Nanobody edits at a helix and loop surface of the phosphodiesterase CpdA

The site posed a problem of mixed chemistry. Glutamates lay near arginines, exposed backbone offered hydrogen bonds, and an adjoining patch of alanine and proline was largely nonpolar, so a binder had to suit all of these at close quarters. The target was the 3',5'-cyclic adenosine monophosphate phosphodiesterase CpdA from Alteromonadales, and the binder was a 116-residue nanobody. All structures and effects on binding described here came from prediction, and none was measured in a laboratory.

Target sequence: MLPEGRVCPQLLQITDTHLFGSPEKSLLGVNTRDSFHAVLDLIEQQPAEIDAFLATGDISQDDSISSYSAFAHGIARFAAPCYWIPGNHDDPRIMATELDNPTLHAAKQIVYPKWQVLLLDSQVKKHTYGFLSESQLLFVEKAVAEYPDRHCLVLLHHNPIPVGCRWLDQHQLKNGSQFLDLLSRLPQVKGVVWGHVHQTLDRMHNGIRLLSTPSTCIQFKPNCDQFTLDTVAPGYRRLTLLDDGEIDTEVLRLKDNPFAPNLASKGY

Starting nanobody: QVQLQESGGGLVQAGGSLRLSCVASGRIGSIYRSVWFRQAPGKERKFVAAIRGDRTGYAESVKGRFTISRDNAKNTVHLQMNSLKPEDTAVYYCHSKFRGLEGSYWGKGTQVTVSS

Computed backbone of the complex, before any changes:
């Protein structure tokens, strides 16, 4: 629920935190707990109020109970609701146990005065790529029909379009074309937001804004055929959902990037 | 200048209760968010409880035993600590953010010692 008098939700997307159970562990040379907390400190410094966090998957790297607890502990200081979905690295059963409390929600539908936000599960068990089941697609149709006068924002983990990296795009949402064709028939849908690709993207597709967001730890260099890390800093995305259906958005990154990845790495 | 002052710490036997207060003074707007942290000797500072409007959050180790609340008229945040354990021994810090002000503010801390 928004504060009195405000109808424009102020949402923050955080994604691909890749936390480990051990606080000393690093992913490709970056301590993911340290970079996560640095991004949270950056969020703390901003003057804007936070109506909700949207955690778009790959919260854990190792699926330990401790990794999910670390995420919950980090978010708790904001006393704002956090809605999450699994990524390809996550264990949904552990998430359902460890990320279920008054602040952390498994809910897939968030309803605001002028908007609704839908969180989709694109995980395919034991696979890196994504797929949206018929029940997920039906959920979108039903949600839009339920609130026909609200604008709609849709979130998922996997990229519904290729991002121009051959090695990444083999792990995209397999039925991305079917998904976007469905959304094109639902004029209420104004935006689609995802994680997974560890890159910033902002494009228009048939009147729908397509957004991706940097990871809180490691980033992937755009337009590469092979696995390639980027040197840009970790960050997060702000989303302000305007009354007219426009999305005011910004990616914020750590200044001076203190988290240098191991650029010789060939994968994780 | 914004200043935060904690009070209500002290020595208490295990199983007992304490109520901490954090009073904000100076050129302030309304409190946006307040957080209690604690730090045991030689340990990292850890989250205890947070309050933002009617929303609250608690560390797992204190859930059900501690209650955070606020009194907007007095710009005061409270931490009611019940069923205290020796593991709760720490310096407790108040950390608040105010509407219309950039950054956030820390108090100087208040010692809580729980004897067995």
């Amino acid at each position: 629920m928004l504060p009195e008098g405000r109808v424009c939700p102020q949402l923050l997307q955080i994604t691909d935190t890749h936390l480990f159970g051990s606080p000393e562990k690093s992913l490709l040379g970056v301590n993911t707990r340290d970079s996560f907390h640095a991004v949270l400190d950056l969020i703390e410094q901003q003057p804007a109020e936070i109506d909700a966090f949207l955690a778009t998957g790959d919260i854990s790297q190792d699926d330990s109970i401790s990794s999910y607890s670390a995420f919950a502990h980090g978010i708790a200081r904001f006393a704002a609701p956090c809605y999450w979905i699994p990524g390809n690295h996550d264990d949904p059963r552990i998430m359902a146990t460890e990320l279920d409390n008054p602040t952390l929600h498994a809910a897939k539908q968030i309803v605001y005065p002028k908007w609704q936000v839908l969180l989709l599960d694109s995980q395919v068990k034991k696979h890196t790529y994504g797929f949206l089941s018929e029940s997920q697609l039906l959920f979108v149709e039903k949600a839009v029909a339920e609130y026909p006068d609200r604008h709609c924002l849709v979130l998922l983990h996997h990229n519904p379009i290729p991002v121009g990296c051959r090695w990444l795009d083999q792990h995209q949402l397999k039925n991305g074309s079917q998904f976007l064709d469905l959304l094109s028939r639902l004029p209420q849908v104004k935006g689609v937001v995802w994680g997974h690709v560890h890159q910033t993207l902002d494009r228009m597709h048939n009147g729908i804004r397509l957004l991706s967001t940097p990871s809180t730890c490691i980033q992937f260099k755009p337009n590469c055929d092979q696995f390639t890390l980027d040197t840009v800093a970790p960050g997060y995305r702000r989303l302000t959902l305007l009354d007219d259906g426009e999305i005011d958005t910004e990616v914020l990154r750590l200044k001076d990037n203190p988290f240098a990845p191991n650029l010789a790495s060939k994968g994780y | 200048q914004v200043q935060l002052q904690e009070s209500g710490g002290g020595l208490v036997q295990a199983g007992g209760s304490l109520r901490l207060s954090c009073v904000a003074s100076g050129r302030i707007g309304s409190i946006y968010r307040s957080v209690w942290f604690r730090q045991a000797p030689g340990k990292e500072r850890k989250f205890v409880a947070a309050i933002r409007g009617d929303r609250t959050g608690y560390a797992e180790s204190v859930k059900g035993r501690f209650t955070i609340s606020r009194d907007n008229a007095k710009n005061t945040v409270h931490l009611q600590m019940n069923s205290l354990k020796p593991e709760d021994t720490a310096v407790y810090y108040c950390h608040s953010k105010f509407r219309g002000l950039e950054g956030s503010y820390w108090g100087k801390g208040t010692q809580v010692t729980v004897s067995s």

Residues are numbered sequentially along each chain, without an antibody numbering scheme. In the starting model, the nanobody's CDR1 loop placed Tyr32 against target Glu49, with a hydrogen bond to the Ile50 backbone, while Arg33 formed a salt bridge with target Glu44 and rested on Phe78. Framework Phe47 and CDR2 Ala50 lay against the helix bearing target Arg77. In CDR3, Lys97 bonded to the backbone of target Glu44 and Gln46, and Arg99 paired with Glu49.

Round 1. Predicted binding improved after R55L in CDR2. Arg55 had rested on target Pro81 alone, whereas leucine also reached Ala79 and Thr103, and binder Lys97 gained a salt bridge with target Glu44. Removing a long, charged side chain from this largely nonpolar patch may have helped. The edit was carried forward.

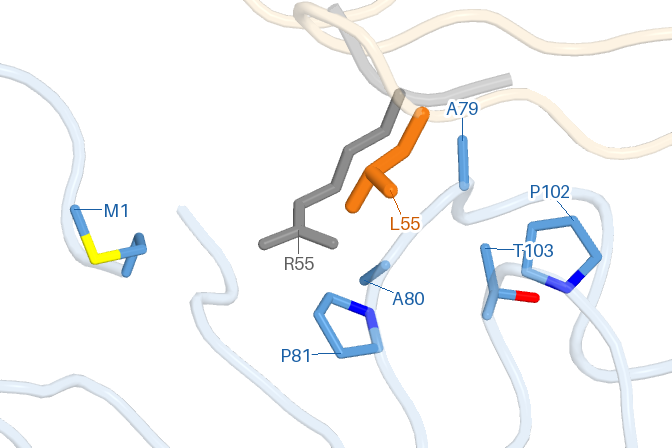
R55L near target Ala79, Pro81 and Thr103, with the old side chain in gray, the new one in orange and target residues in blue. Only one of the repeated predictions is pictured each time, with dashes for its possible hydrogen bonds; some don't hold up in repeat predictions, and the text doesn't count them.

Round 2. L55I and T56R in CDR2 and G103D in CDR3, when placed together in the running best, shifted predicted binding unfavorably. Isoleucine kept the contacts of leucine, Arg56 only grazed target Thr103, and binder position 103 had no steady contact before or after. The salt bridge from binder Lys97 to target Glu44 disappeared, which may have contributed, but no single edit could be blamed. None was kept.

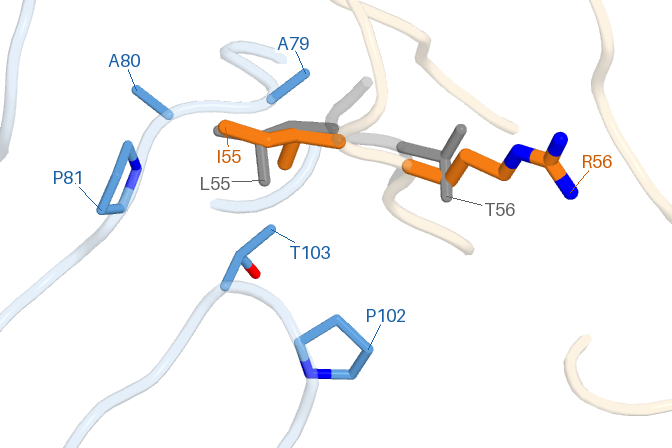
L55I and T56R near target Ala79, Pro81 and Thr103.

Round 3. The binder with T56R alone was predicted to roughly match the running best. Threonine had brushed target Ala79 and Thr103, and arginine brushed only Thr103. The position appeared peripheral, with room for a long, charged side chain but little for it to do. The running best was unchanged.

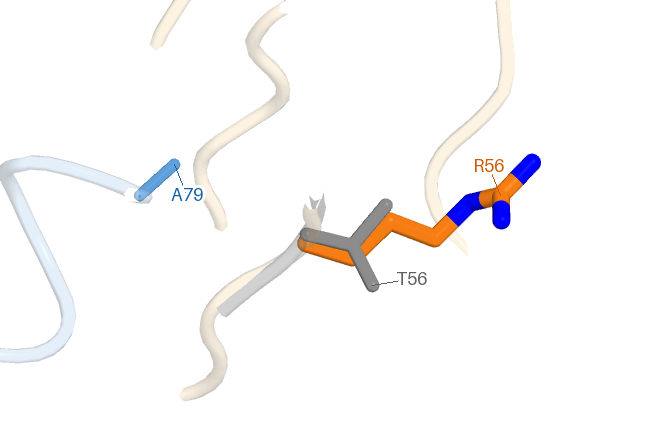
T56R beside target Ala79.

Round 4. If tested, G57L in CDR2 would be expected to come out behind the running best. Glycine had scarcely met target Ala76 and Ala79, while leucine lay against Ala76, Asn101 and Pro102. Binder Arg33, Val35 and Ser104 also gained contacts, but Phe47 and Ala50 lost their packing on target Arg77, and Leu55 left Pro81. The added bulk seemed to shift the binder at the expense of existing packing, and the edit was dropped.

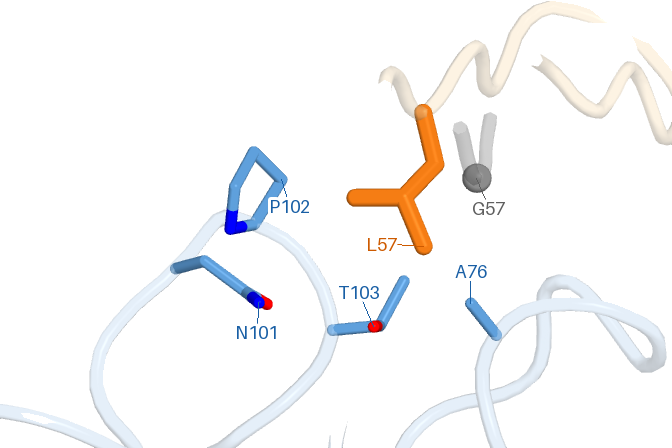
G57L near target Ala76, Asn101 and Pro102.

Round 5. R52T and T56R were modeled together in CDR2 and appeared to enhance binding. Arg52 had bonded to the backbone of target Ile50 and Ala79 and lain against Ala79 and Ala80. The shorter threonine bonded to the backbone of Phe78 and Ala79 and still rested on Ala79. Binder Arg99 gained contact with target Pro3, although it also approached the like charge of Arg6. Arg56 stayed peripheral and had made little difference alone, so R52T was the likelier cause, perhaps because a compact hydroxyl side chain suited the nearby backbone. Both edits were carried forward.

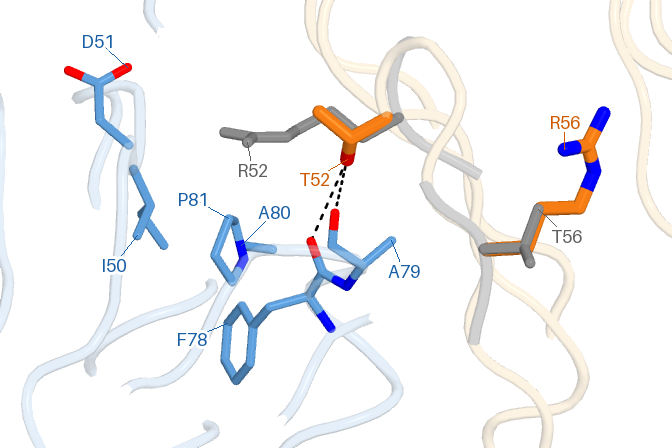
R52T and T56R near target Ile50, Phe78, Ala79 and Ala80.

Round 6. Predicted binding was sharply reduced after V35Q in CDR1. Valine had made only marginal contact with target Arg77, and the glutamine variant could not be placed reliably on the target. There were therefore no new contacts to explain the loss in this background. Val35 stayed in the running best.

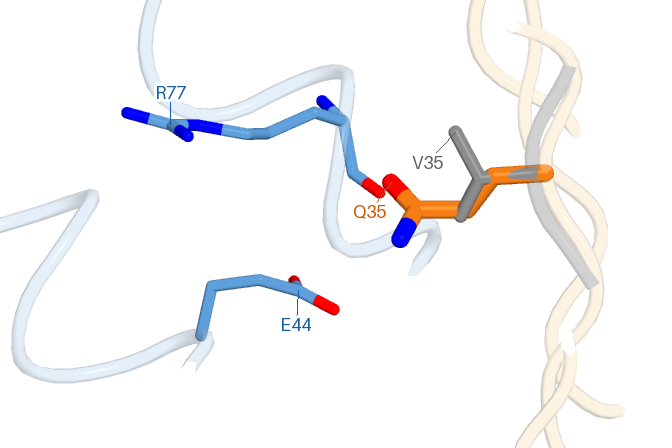
V35Q near target Glu44 and Arg77, with the variant laid onto the earlier design's pose.

Round 7. E102K in CDR3, when placed in the running best, moved modeled binding in the unfavorable direction. Neither glutamate nor lysine held a steady contact with the target, so the contacts did not account for the effect of this charge reversal. The edit was not retained.

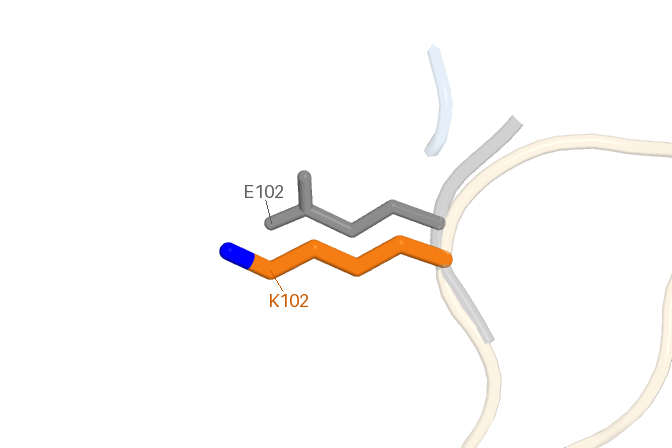
E102K, with no target residue close enough to be drawn.

Round 8. The binder with Y32V and R33N in CDR1 was predicted to underperform the running best by a wide margin, and its position on the target became uncertain. Valine lacked both the ring and the hydroxyl of Tyr32, which had engaged target Glu49 and the Ile50 backbone. Asparagine lacked the charge and reach with which Arg33 had met target Glu44 and Phe78. Either loss could have mattered, and both edits were discarded.

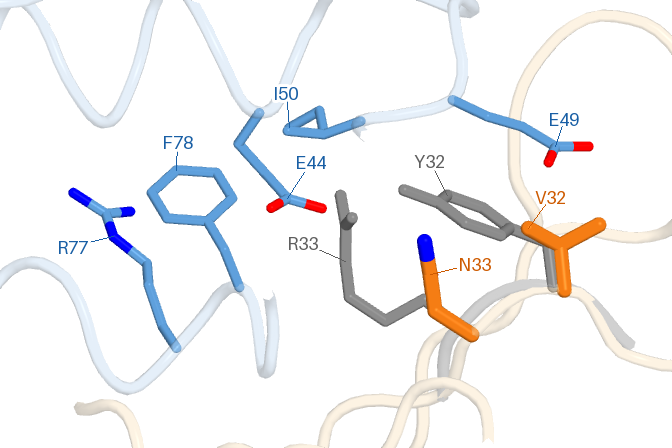
Y32V and R33N near target Glu44, Glu49, Ile50 and Phe78, with the variant laid onto the earlier design's pose.

Round 9. L55N would be expected to test about level with the running best. Leucine by then covered target Ala79, Ala80, Pro81 and Thr103, while asparagine retained only Pro81. The wider nonpolar contact thus seemed dispensable, and the gain in round 1 may have owed more to removing arginine than to adding leucine. Leu55 remained.

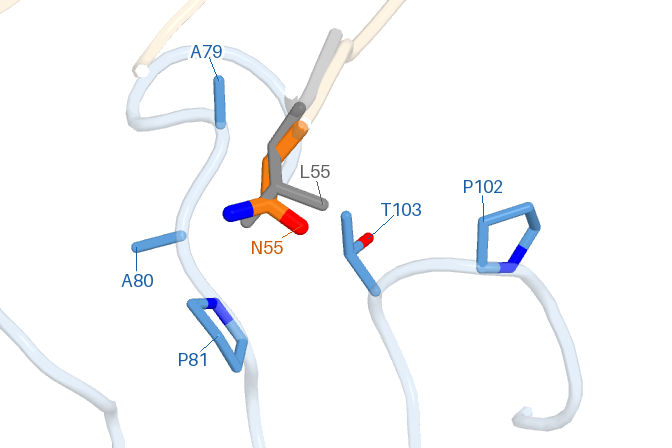
L55N near target Ala79, Ala80, Pro81 and Thr103.

Round 10. R33L was modeled alone and appeared to impair binding severely, leaving no dependable binding pose. Leucine could in principle have packed against target Phe78, but it could not replace the salt bridge with Glu44. This suggested that the position needed the charge or length of arginine, and that its loss might have been enough to explain round 8. Arg33 was kept.

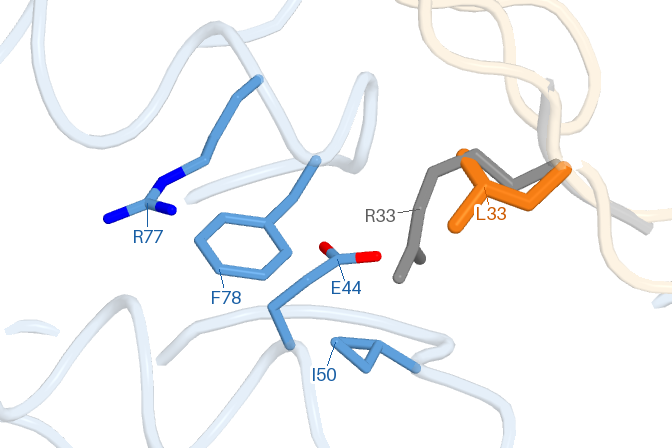
R33L near target Glu44 and Phe78, with the variant laid onto the earlier design's pose.

Round 11. Computed binding fell steeply after K97H and R99N in CDR3, and the model found no trustworthy arrangement of the complex. Lys97 had bonded to the backbone of target Glu44 and Gln46 and formed a salt bridge with Glu44, while Arg99 had paired with Glu49 and touched Pro3. Shorter, largely neutral side chains probably served this acidic stretch poorly, even though asparagine removed the positive charge near target Arg6. The two edits were not separated, and neither was kept.

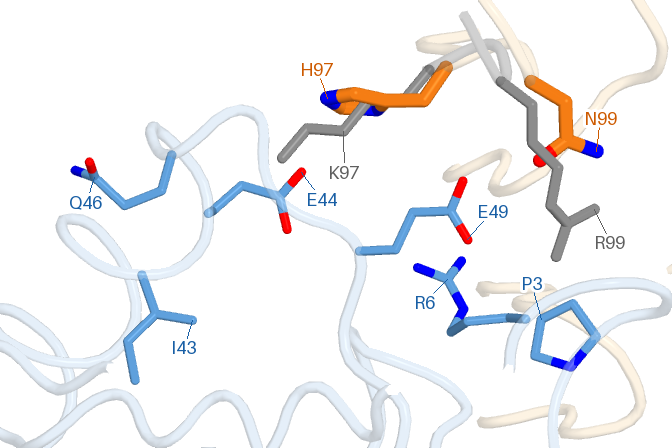
K97H and R99N near target Arg6, Glu44, Gln46 and Glu49, with the variant laid onto the earlier design's pose.

Round 12. Y32V in CDR1 with G57I and A59S in CDR2, when placed in the running best, left predicted binding about where it was. The binder, however, adopted a different pose. Val32 met target Asp248 instead of Glu49 and Ile50, Ile57 lay on target Pro47 and Ala48, and Ser59 lost the faint contact that alanine had made with target His73. The result therefore did not show that the original pose tolerated these edits. The running best stood.

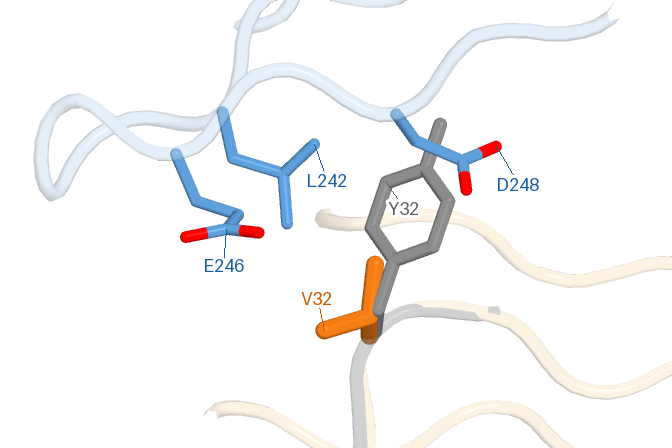
Y32V near target Leu242, Glu246 and Asp248, with the old binder laid onto the new pose.

Round 13. The binder with R33H and L55D was predicted to fall far short of the running best, with no convincing placement on the target. Histidine, shorter and mostly uncharged, was a poor substitute in the salt bridge with target Glu44. Aspartate brought a charge to the position that had covered target Ala79 to Pro81. Given round 10, losing Arg33 could have sufficed, so the effect of L55D remained unknown. Both edits were dropped.

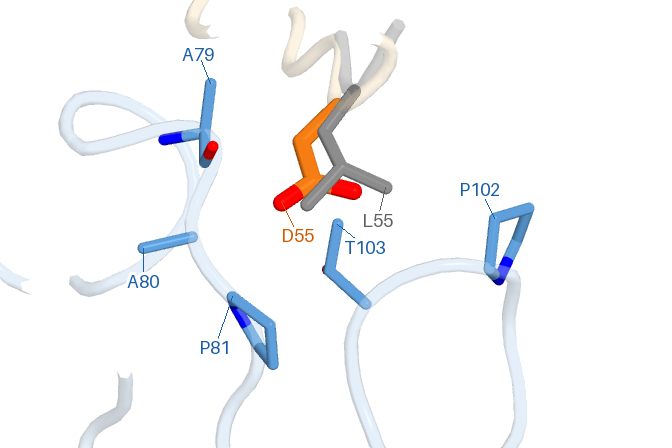
L55D near target Ala79, Ala80, Pro81 and Thr103, with the variant laid onto the earlier design's pose.

Round 14. If tested together, V35Q, K97R and E102K would be expected to come out ahead of the running best. Where valine had only skimmed target Arg77, Gln35 formed hydrogen bonds to Glu44 and the Arg77 backbone. Arg97 preserved the backbone bonds to target Glu44 and Gln46 without lysine's salt bridge, and Lys102 lightly touched target Pro47. V35Q and E102K had each been unfavorable alone, so the gain appeared to depend on context. Arginine at binder position 97 may have left Glu44 more available to glutamine, but K97R was never tried alone. All three edits were carried forward.

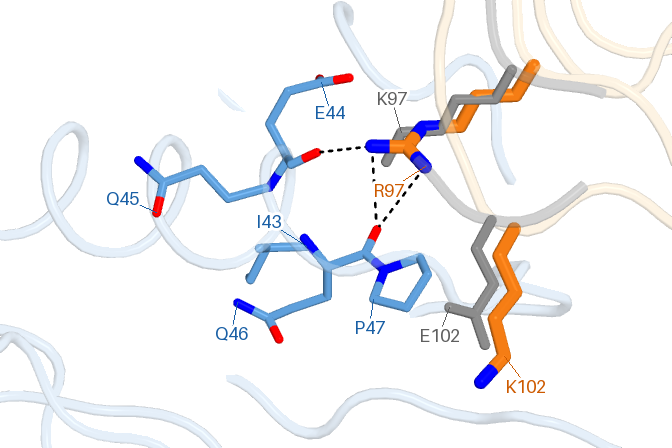
K97R and E102K near target Glu44, Gln46 and Pro47.

Round 15. Q35V and T52R, which restored two starting residues, were modeled together and appeared to impair binding greatly. Val35 gave up the hydrogen bonds to target Glu44 and the Arg77 backbone. Arg52 stayed against target Ala79 but exchanged threonine's backbone bonds at Phe78 and Ala79 for one at Ile50 and a salt bridge with Asp51. That salt bridge evidently did not compensate, although the loss could not be divided between the edits. Gln35 and Thr52 remained.

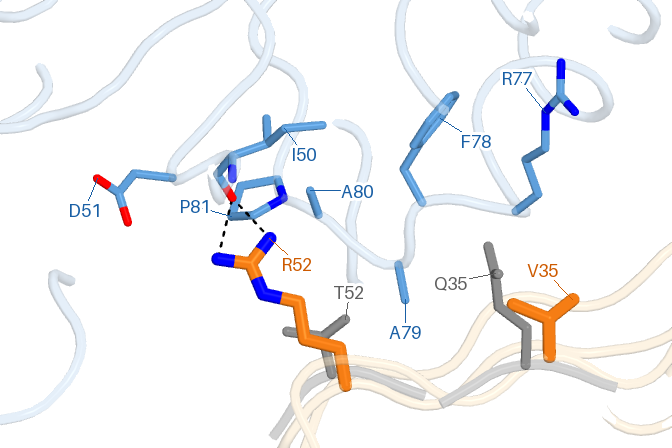
Q35V and T52R near target Ile50, Asp51, Arg77, Phe78 and Ala79.

Round 16. Predicted binding was much reduced after R33G and L55F, and the pose was no longer well defined. Glycine removed the side chain that had engaged target Glu44 and Phe78, while phenylalanine added bulk at the position facing Ala79 to Pro81. The result resembled those of the other Arg33 replacements, so it said little about phenylalanine. Neither edit was kept.

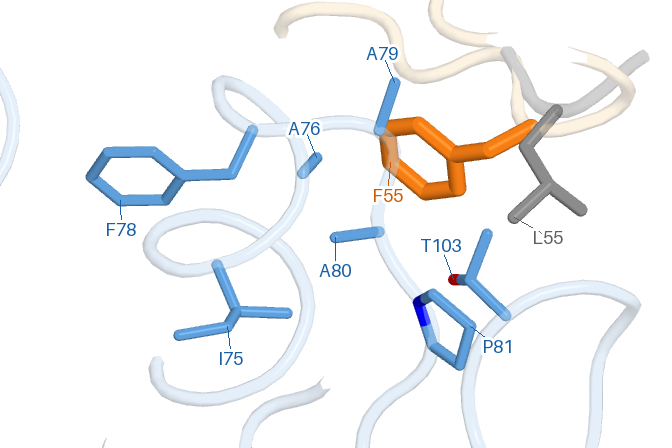
L55F near target Ala79, Ala80, Pro81 and Thr103, with the variant laid onto the earlier design's pose.

The best design overall came from round 14 and carried V35Q, R52T, L55 in place of Arg55, T56R, K97R and E102K. It was predicted to bind far better than the starting nanobody, and its interface was modeled with confidence.

Final nanobody: QVQLQESGGGLVQAGGSLRLSCVASGRIGSIYRSQWFRQAPGKERKFVAAITGDLRGYAESVKGRFTISRDNAKNTVHLQMNSLKPEDTAVYYCHSRFRGLKGSYWGKGTQVTVSS

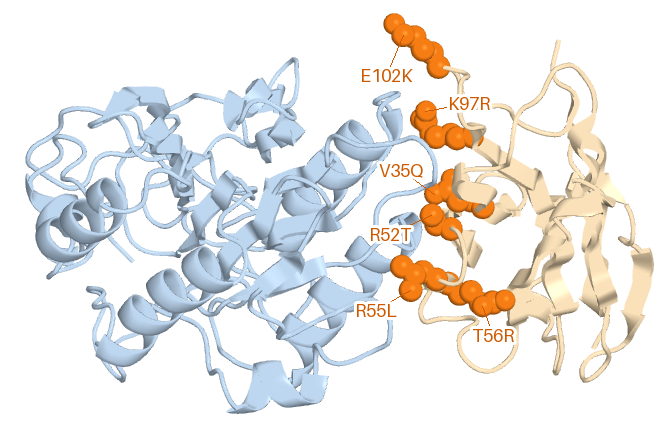
The whole final complex, with the target in pale blue, the binder in pale orange and the side chains that differ from the start as orange spheres.

For this target, the predictions favored long, basic binder side chains along the acidic stretch from Glu44 to Glu49. Arg33 had the strongest support, since every variant lacking it lost a reliable pose. Arg97 bonded to the target backbone and Arg99 paired with Glu49, while neighboring contact from Tyr32 covered Glu49 and the Ile50 backbone. Along target Arg77 to Ala79, the models favored neutral hydrogen bonding: threonine at binder position 52 and glutamine at 35, the latter only in the company of Arg97 and Lys102. Binder Phe47 and Ala50 supplied packing on target Arg77, and framework Glu60 bonded to His73. Binder position 55 did best with a medium-sized, uncharged side chain facing target Pro81, and position 56 accepted either threonine or arginine.

The predictions argued against replacing Arg33, shortening and neutralizing positions 97 and 99 together, adding bulk at position 57 in this pose, or introducing Gln35 or Lys102 alone. Extra contacts or an extra salt bridge did not ensure better modeled binding when they displaced existing packing or backbone hydrogen bonds.